Student: How does a nanobody grip a site where greasy side chains lie among acidic ones? The target is the bacterial UPF0235 protein DRG63_11720: MGEGKHREAKIRVKVIPGASKNQIVGLEDGLVRIKIAAPPVKGKANKTLRDYLAKRLRVKKGDIEITSGEHSRVKTVSITGMDEEEVIQVMLRAISAQNKSIS

My starting nanobody, numbered sequentially along the chain, is: QVQLVESGGGLVQTGGSLRLSCAASGRTFSILNFGWFRQAPGKEREFVSSITSSDGSTFYANSVKGRFTISRDNAKNTVYLQMNSLKAEDTAVYYCAATYYMNDDTRNRGTYYYWGQGTQVTVSS

A model of the two together, with the target as the first chain:
């Protein structure tokens, strides 16, 4: 039974394009809401999303794949090497850190 | 994966009581924070109550404090909302929500990843 390398998380992401910076802004109804600072060219927004998630999750860009919704605001993203709990905990910590810097 | 199923909603008269249940699937119940939220037609989904996984601390919206009680049963993987002294303004769809433990405020719906489909509570005179 392989561990770690064969774990895969699938999350749904709602992309908010045209933002001033990349930012995980919240969770909503099984979606991770993410602002993406990219021009309204879909290939560039998807690349920016993958780069941003790889950085936040500390995985390789190749471990991130958009498996559905490439041309939609709501996308399904697969992350190799992590389970769903680990991914969501990273998202929550990102949200918490940004809120603390505001207050 | 976590799935949440609410039950116990229905029609009740002002001053009456209902007990909502939220059954959670999966292996992670004991590490999840749970919340109850409600949404009346044309309004935003609002916080009602929450309970932490860490020490079982409970929180309530001011509008329900003293009337509603949240509890959890780790053996049954179920969260409850006892609603007493119901008022017309309590009419709404009630949603169970869950998220992984963190030190942040459990009142914020934006930190809840898992949501149930909701159960209707209608309070009539």
């Amino acid at each position: 039974m392989g561990e770690g390398k064969h774990r895969e998380a699938k999350i749904r992401v709602k992309v908010i394009p045209g933002a001033s910076k990349n930012q995980i802004v919240g969770l909503e109804d099984g979606l991770v809401r993410i602002k993406i600072a990219a021009p309204p060219v879909k290939g560039k927004a998807n690349k920016t999303l993958r780069d941003y998630l790889a950085k936040r999750l500390r995985v390789k860009k190749g471990d991130i794949e958009i498996t559905s919704g490439e041309h939609s605001r709501v996308k399904t993203v697969s992350i190799t090497g992590m389970d769903e709990e680990e991914v969501i905990q990273v998202m929550l910590r990102a949200i918490s850190a940004q809120n603390k810097s505001i207050s | 994966q976590v799935q949440l199923v609410e039950s116990g909603g229905g029609l009740v008269q002002t001053g009456g009581s209902l007990r909502l249940s939220c059954a959670a699937s999966g292996r992670t119940f004991s590490i999840l924070n749970f919340g109850w939220f409600r949404q009346a037609p044309g309004k935003e989904r609002e916080f009602v109550s929450s309970i932490t996984s860490s020490d079982g601390s409970t929180f309530y919206a001011n509008s329900v404090k003293g009337r509603f009680t949240i509890s959890r049963d780790n053996a049954k993987n179920t969260v409850y909302l006892q609603m007493n002294s119901l008022k017309a303004e309590d009419t709404a769809v009630y949603y169970c929500a869950a998220t992984y433990y963190m030190n942040d405020d459990t009142r914020n719906r934006g930190t809840y990843y898992y949501w149930g489909q909701g159960t209707q509570v209608t309070v009539s005179s």

Tutor: It must cover nonpolar surface without stranding charges. Initially, its CDR3 residues Y100 and Y113 lie against the target's helical I88, and Y113 also reaches the target's loop at L27 and G30. All structures and binding effects here are a model's estimates, not measurements.

Student: I need a binder at least as good as the start. Does G110N with T111L clear that bar?

Tutor: Yes, it is predicted to surpass it. N110 keeps the backbone hydrogen bond to target L27 and adds a hydrogen bond to target R33. T111 only grazed target L27 and L92, whereas leucine settles against L92 and I95, plausibly burying more nonpolar surface. Either could help, and this mutant becomes the working design.

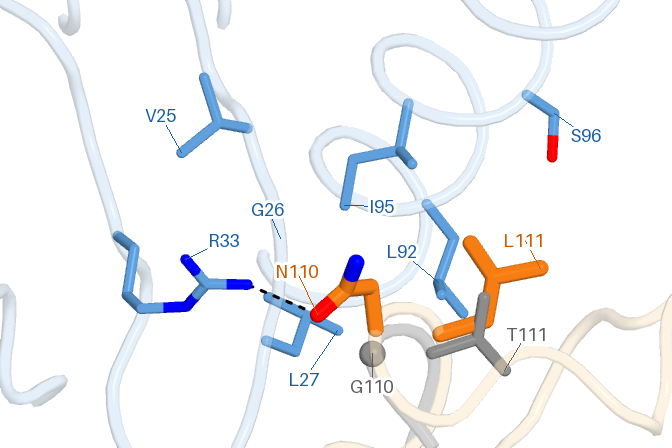
G110N and T111L near target L27, R33, L92 and I95, with old side chains gray, new ones orange and target residues blue. In every panel, a dashed line is a polar contact in that particular model; the text follows the consensus of the predictions, so the two can differ.

Student: Is it improved by N33L and M102D?

Tutor: It appears so in the model. Binder position 33, in CDR1, makes no lasting contact either way. M102 has none in the working design, but aspartate meets target L92 and R93 and hydrogen-bonds to R93's backbone, a possible source of the gain. Both mutations carry forward.

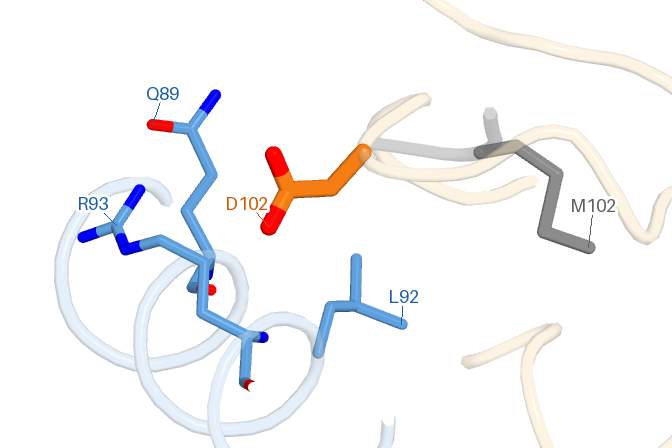
M102D beside target Q89, L92 and R93.

Student: Is the R109F, N110S, Y113N, Y114L mutant predicted to bind more strongly?

Tutor: No, far more weakly, with no reliable placement. It replaces R109, which forms a salt bridge with target E28, and Y114, which hydrogen-bonds to target E84, along with both residues bonded to the target loop's backbone. Blame cannot be apportioned.

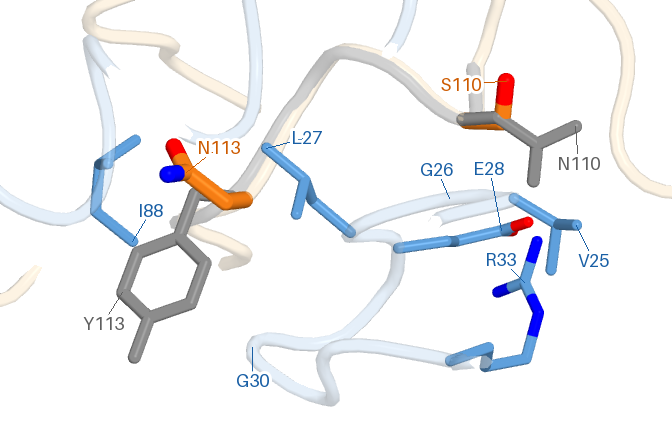
Y113N and N110S overlaid on the earlier pose, near target G26, L27, G30 and I88.

Student: Tell me whether F34Y with T99V leaves binding better or worse.

Tutor: Much worse, by prediction, and the docking becomes uncertain. Binder F34 has no stable target contact and T99 only brushes target L92, so contacts don't explain this.

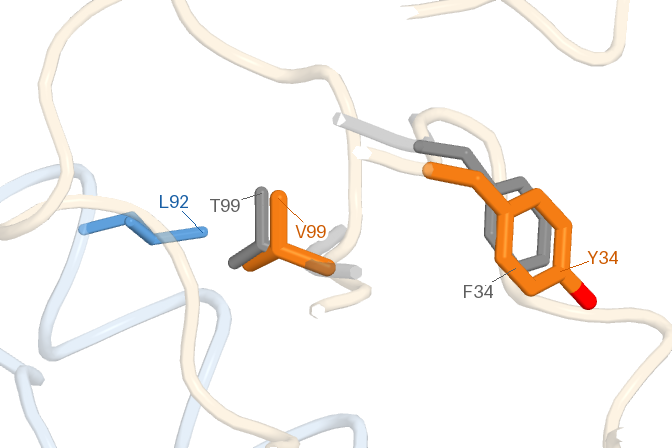
T99V and F34Y, shown with target L92.

Student: Does T99V with R107G at least match the working design?

Tutor: No, it is predicted to fall far short. Valine rests on target L92, position 107 stays out of contact, and binder R27 gains a salt bridge with target E85. Added contacts evidently guarantee nothing. Both T99V mutants suffer, perhaps through altered CDR3 shape, but neither isolates it.

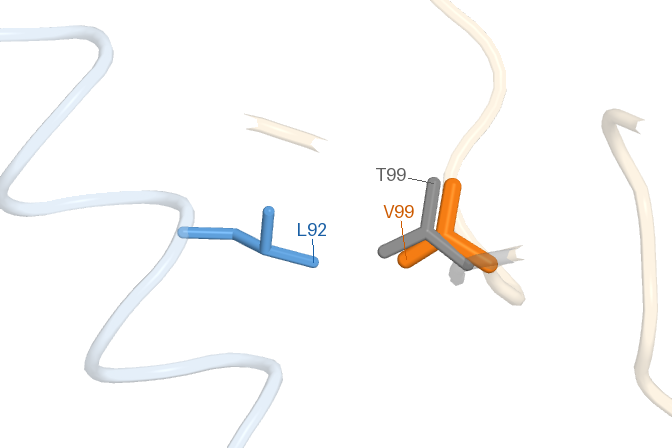
T99V beside target L92.

Student: Do Y100I and R109Y improve the binder?

Tutor: It appears not; predicted binding worsens sharply. Isoleucine keeps tyrosine's contacts with target E85, I88 and Q89, but uncharged Y109 loses target E28. Binder Y114 also releases E84, and W115 releases E28, though binder N103 gains a hydrogen bond to target S96. I suspect the missing salt bridge loosens that side.

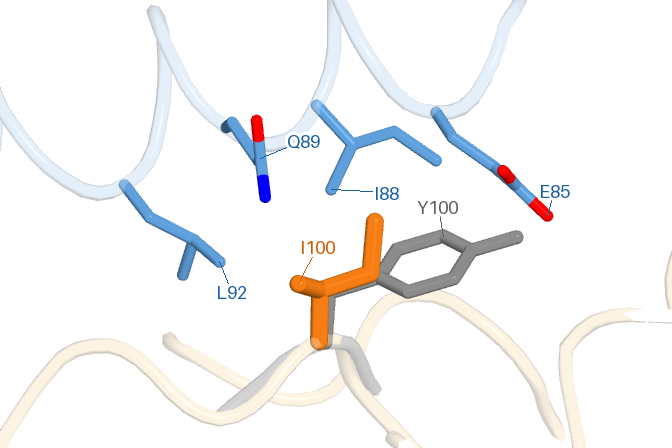
Y100I against target E85, I88, Q89 and L92.

Student: Is stronger binding predicted for Y100I, R109N, L111D and Y113S?

Tutor: No, it looks far weaker, without a trustworthy pose. The salt-bridging arginine and Y113's ring are gone, and aspartate would put a charge against the target's greasy L92 and I95. Any of these could be costly.

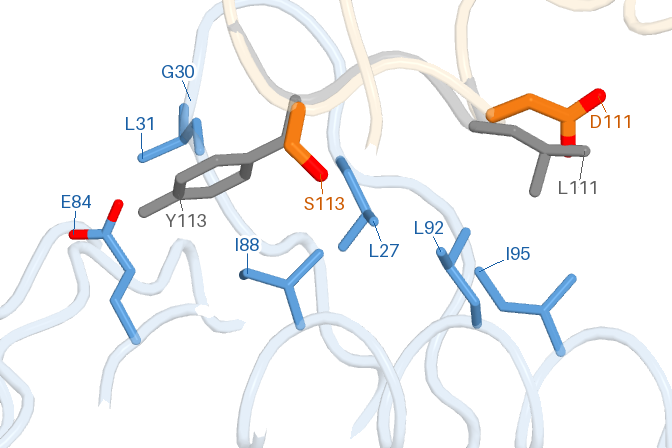
Y113S and L111D overlaid on the earlier pose, near target L27, I88, L92 and I95.

Student: Better or worse with Y100F and Y114N?

Tutor: Far worse in the model, which finds no convincing arrangement. Phenylalanine keeps the ring that lies along the target's helix, losing only a hydroxyl. Asparagine may be too short to reproduce Y114's packing and hydrogen bond with target E84, though the effects aren't separated.

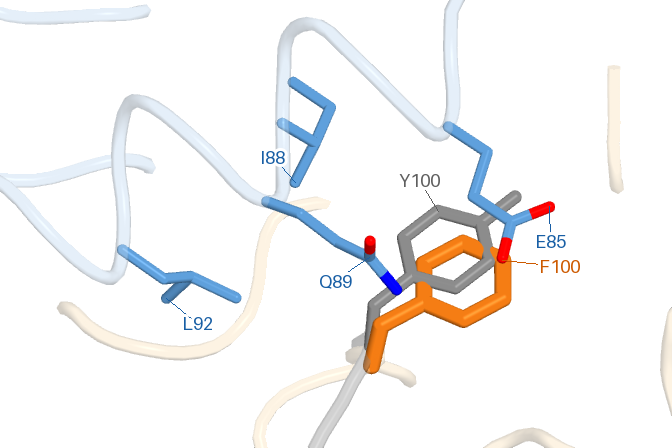
Y100F overlaid on the earlier pose, beside target E85, I88, Q89 and L92.

Student: Does D102W with Y113L hold level with the working design?

Tutor: No, it is predicted to fall well below, with no dependable docking. Tryptophan cannot accept a hydrogen bond from target R93's backbone as aspartate can. Leucine, though nonpolar, may not span target L27, G30 and I88 like tyrosine.

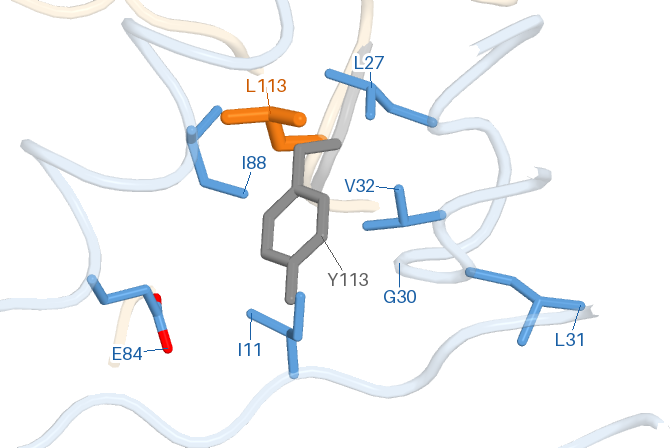
Y113L overlaid on the earlier pose, among target L27, G30, V32 and I88.

Student: Is the design improved by D102I and Y112V?

Tutor: Apparently not; modelled binding deteriorates greatly and the pose is uncertain. D102's hydrogen-bonding carboxylate is removed again. Y112 only skims target L27, E28 and D29, but its ring might support CDR3 itself.

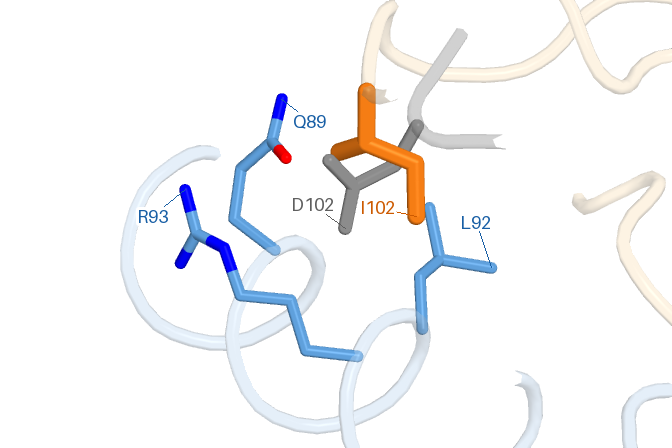
D102I beside target Q89, L92 and R93.

Student: Is the I31L, Y100V, Y101S, N103I mutant expected to bind more strongly?

Tutor: Yes, it appears to. Valine retains the contacts with target E85, I88 and Q89, so no ring is needed there. I103 trades a faint touch on target S96 for packing against L92, a sensible nonpolar match. S101 newly grazes target Q89 and L92, while binder position 31 loses its slight contact with E85. Credit is unresolved, and all four join the working design.

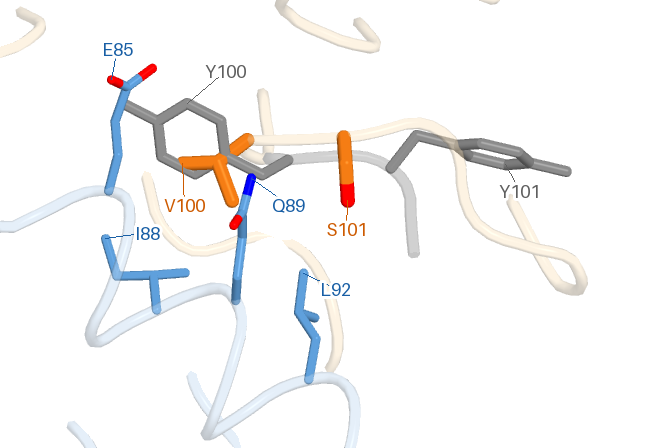
Y100V and Y101S near target E85, I88, Q89 and L92.

Student: Tell me how Y112R with Y113H compares.

Tutor: Predicted binding is much worse, with no credible placement. Arginine might seem suited to the target's nearby E28 and D29, but the smaller, more polar histidine may cover target L27 and I88 poorly.

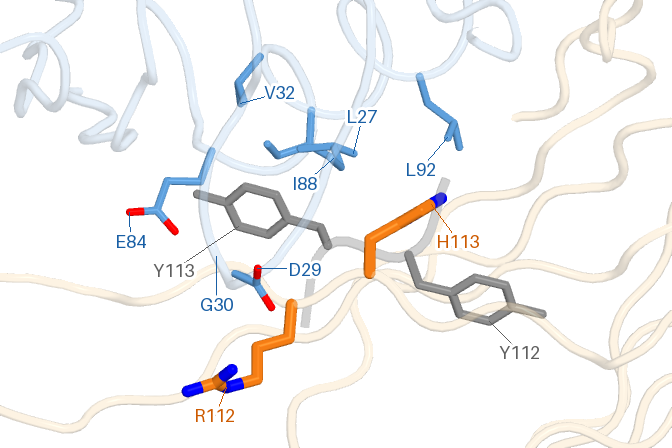
Y112R and Y113H near target L27, D29, G30 and I88.

Student: Does V100W with R109I reach the working design's standard?

Tutor: No, the prediction falls far short. Tryptophan keeps target E85 and I88 but loses Q89. I109 merely brushes target L27, giving up the E28 salt bridge, and binder R45 and W115 lose E28 too. Again, R109 seems to help secure its neighbors' contacts.

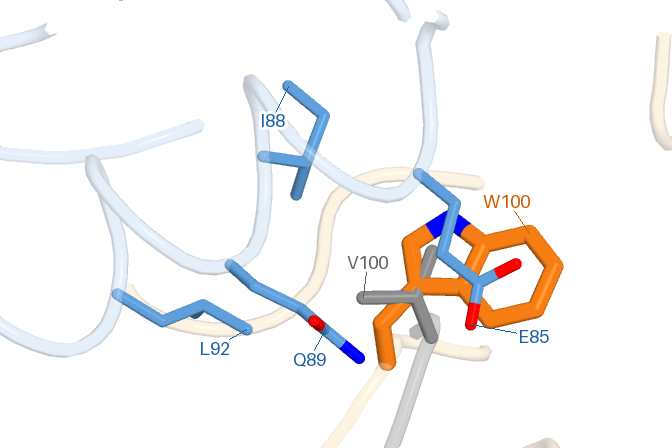
V100W against target E85, I88, Q89 and L92.

Student: Do V100F, T106G, N110G and L111F improve things?

Tutor: It appears not; computed binding drops steeply. F100 swaps packing on target Q89 for a hydrogen bond from its own backbone, F111 extends to target S96, and binder Y113 gains contacts with target R12, G30 and L31. G110 keeps the L27 bond but loses target G26, and position 106 remains out of contact. Contacts hardly explain the drop; two new glycines might make CDR3 too flexible.

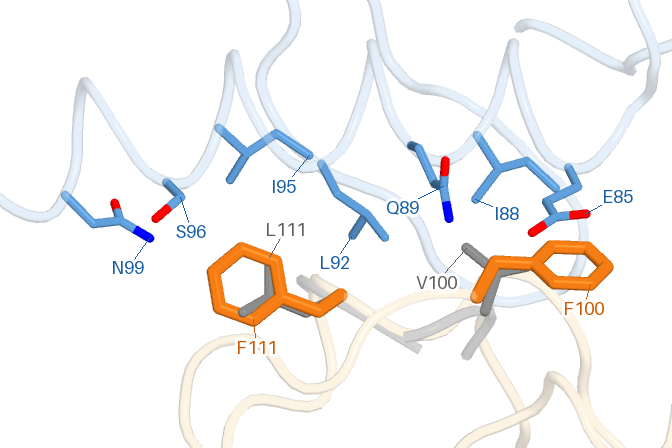
V100F and L111F along target E85, I88, Q89, L92, I95 and S96.

Student: Are N110Q, L111S, Y112W and Y113L predicted to strengthen binding?

Tutor: No, it appears far weaker, and no pose is convincing. This rewrites the stretch bonded to the target loop's backbone, and serine offers little to cover target L92 and I95.

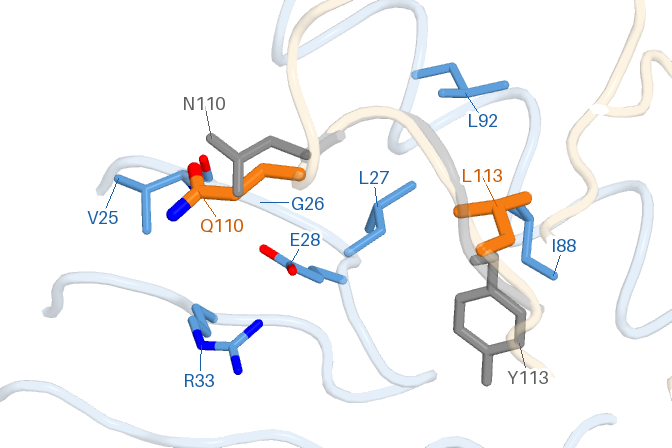
Y113L and N110Q overlaid on the earlier pose, near target G26, L27, R33 and I88.

Student: Is binding better or worse with T28D and Y113S?

Tutor: Far worse, as modelled, again without reliable docking. Binder T28 rests on target E85, which could repel aspartate, and serine cannot replace Y113's broad contact with target L27 and I88.

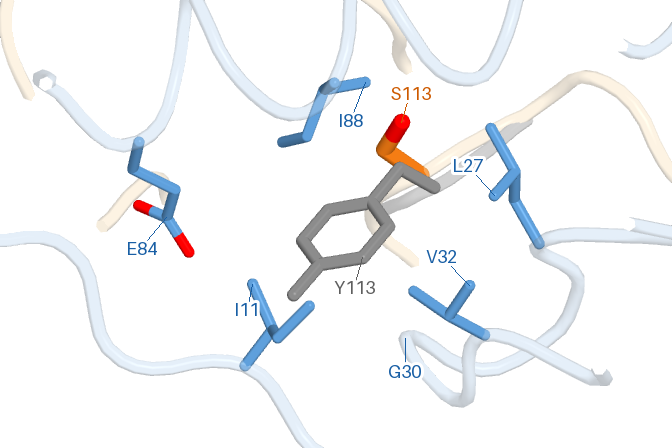
Y113S overlaid on the earlier pose, near target L27, G30 and I88.

Student: Which design is best overall?

Tutor: The one carrying I31L, N33L, Y100V, Y101S, M102D, N103I, G110N and T111L. It is predicted to bind far better than the start, with a confidently modelled interface: QVQLVESGGGLVQTGGSLRLSCAASGRTFSLLLFGWFRQAPGKEREFVSSITSSDGSTFYANSVKGRFTISRDNAKNTVYLQMNSLKAEDTAVYYCAATVSDIDDTRNRNLYYYWGQGTQVTVSS

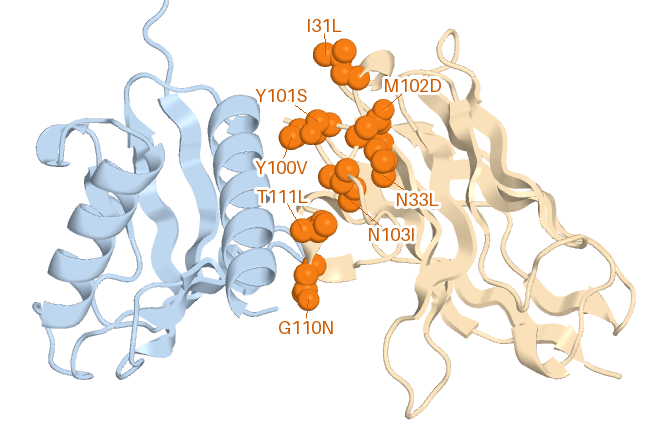
The final complex, target pale blue and binder pale orange, with side chains that differ from the start as orange spheres.

Student: So what does this target want?

Tutor: The predictions favor aliphatic binder side chains along its helix: V100 against E85, I88 and Q89, I103 on L92, and L111 on L92 and I95. They favor backbone hydrogen bonds from binder N110 and Y113 to target L27 and G30, with Y113 also covering I88. The target's acids get partners: R109 and framework R45 for E28, R45 and W115 for D29, and Y114 for E84.

They disfavor replacing binder Y113, Y114 or D102, removing R109's charge, making position 111 polar, or putting an acid opposite target E85. Those changes always came with other mutations, so each warning is an inference.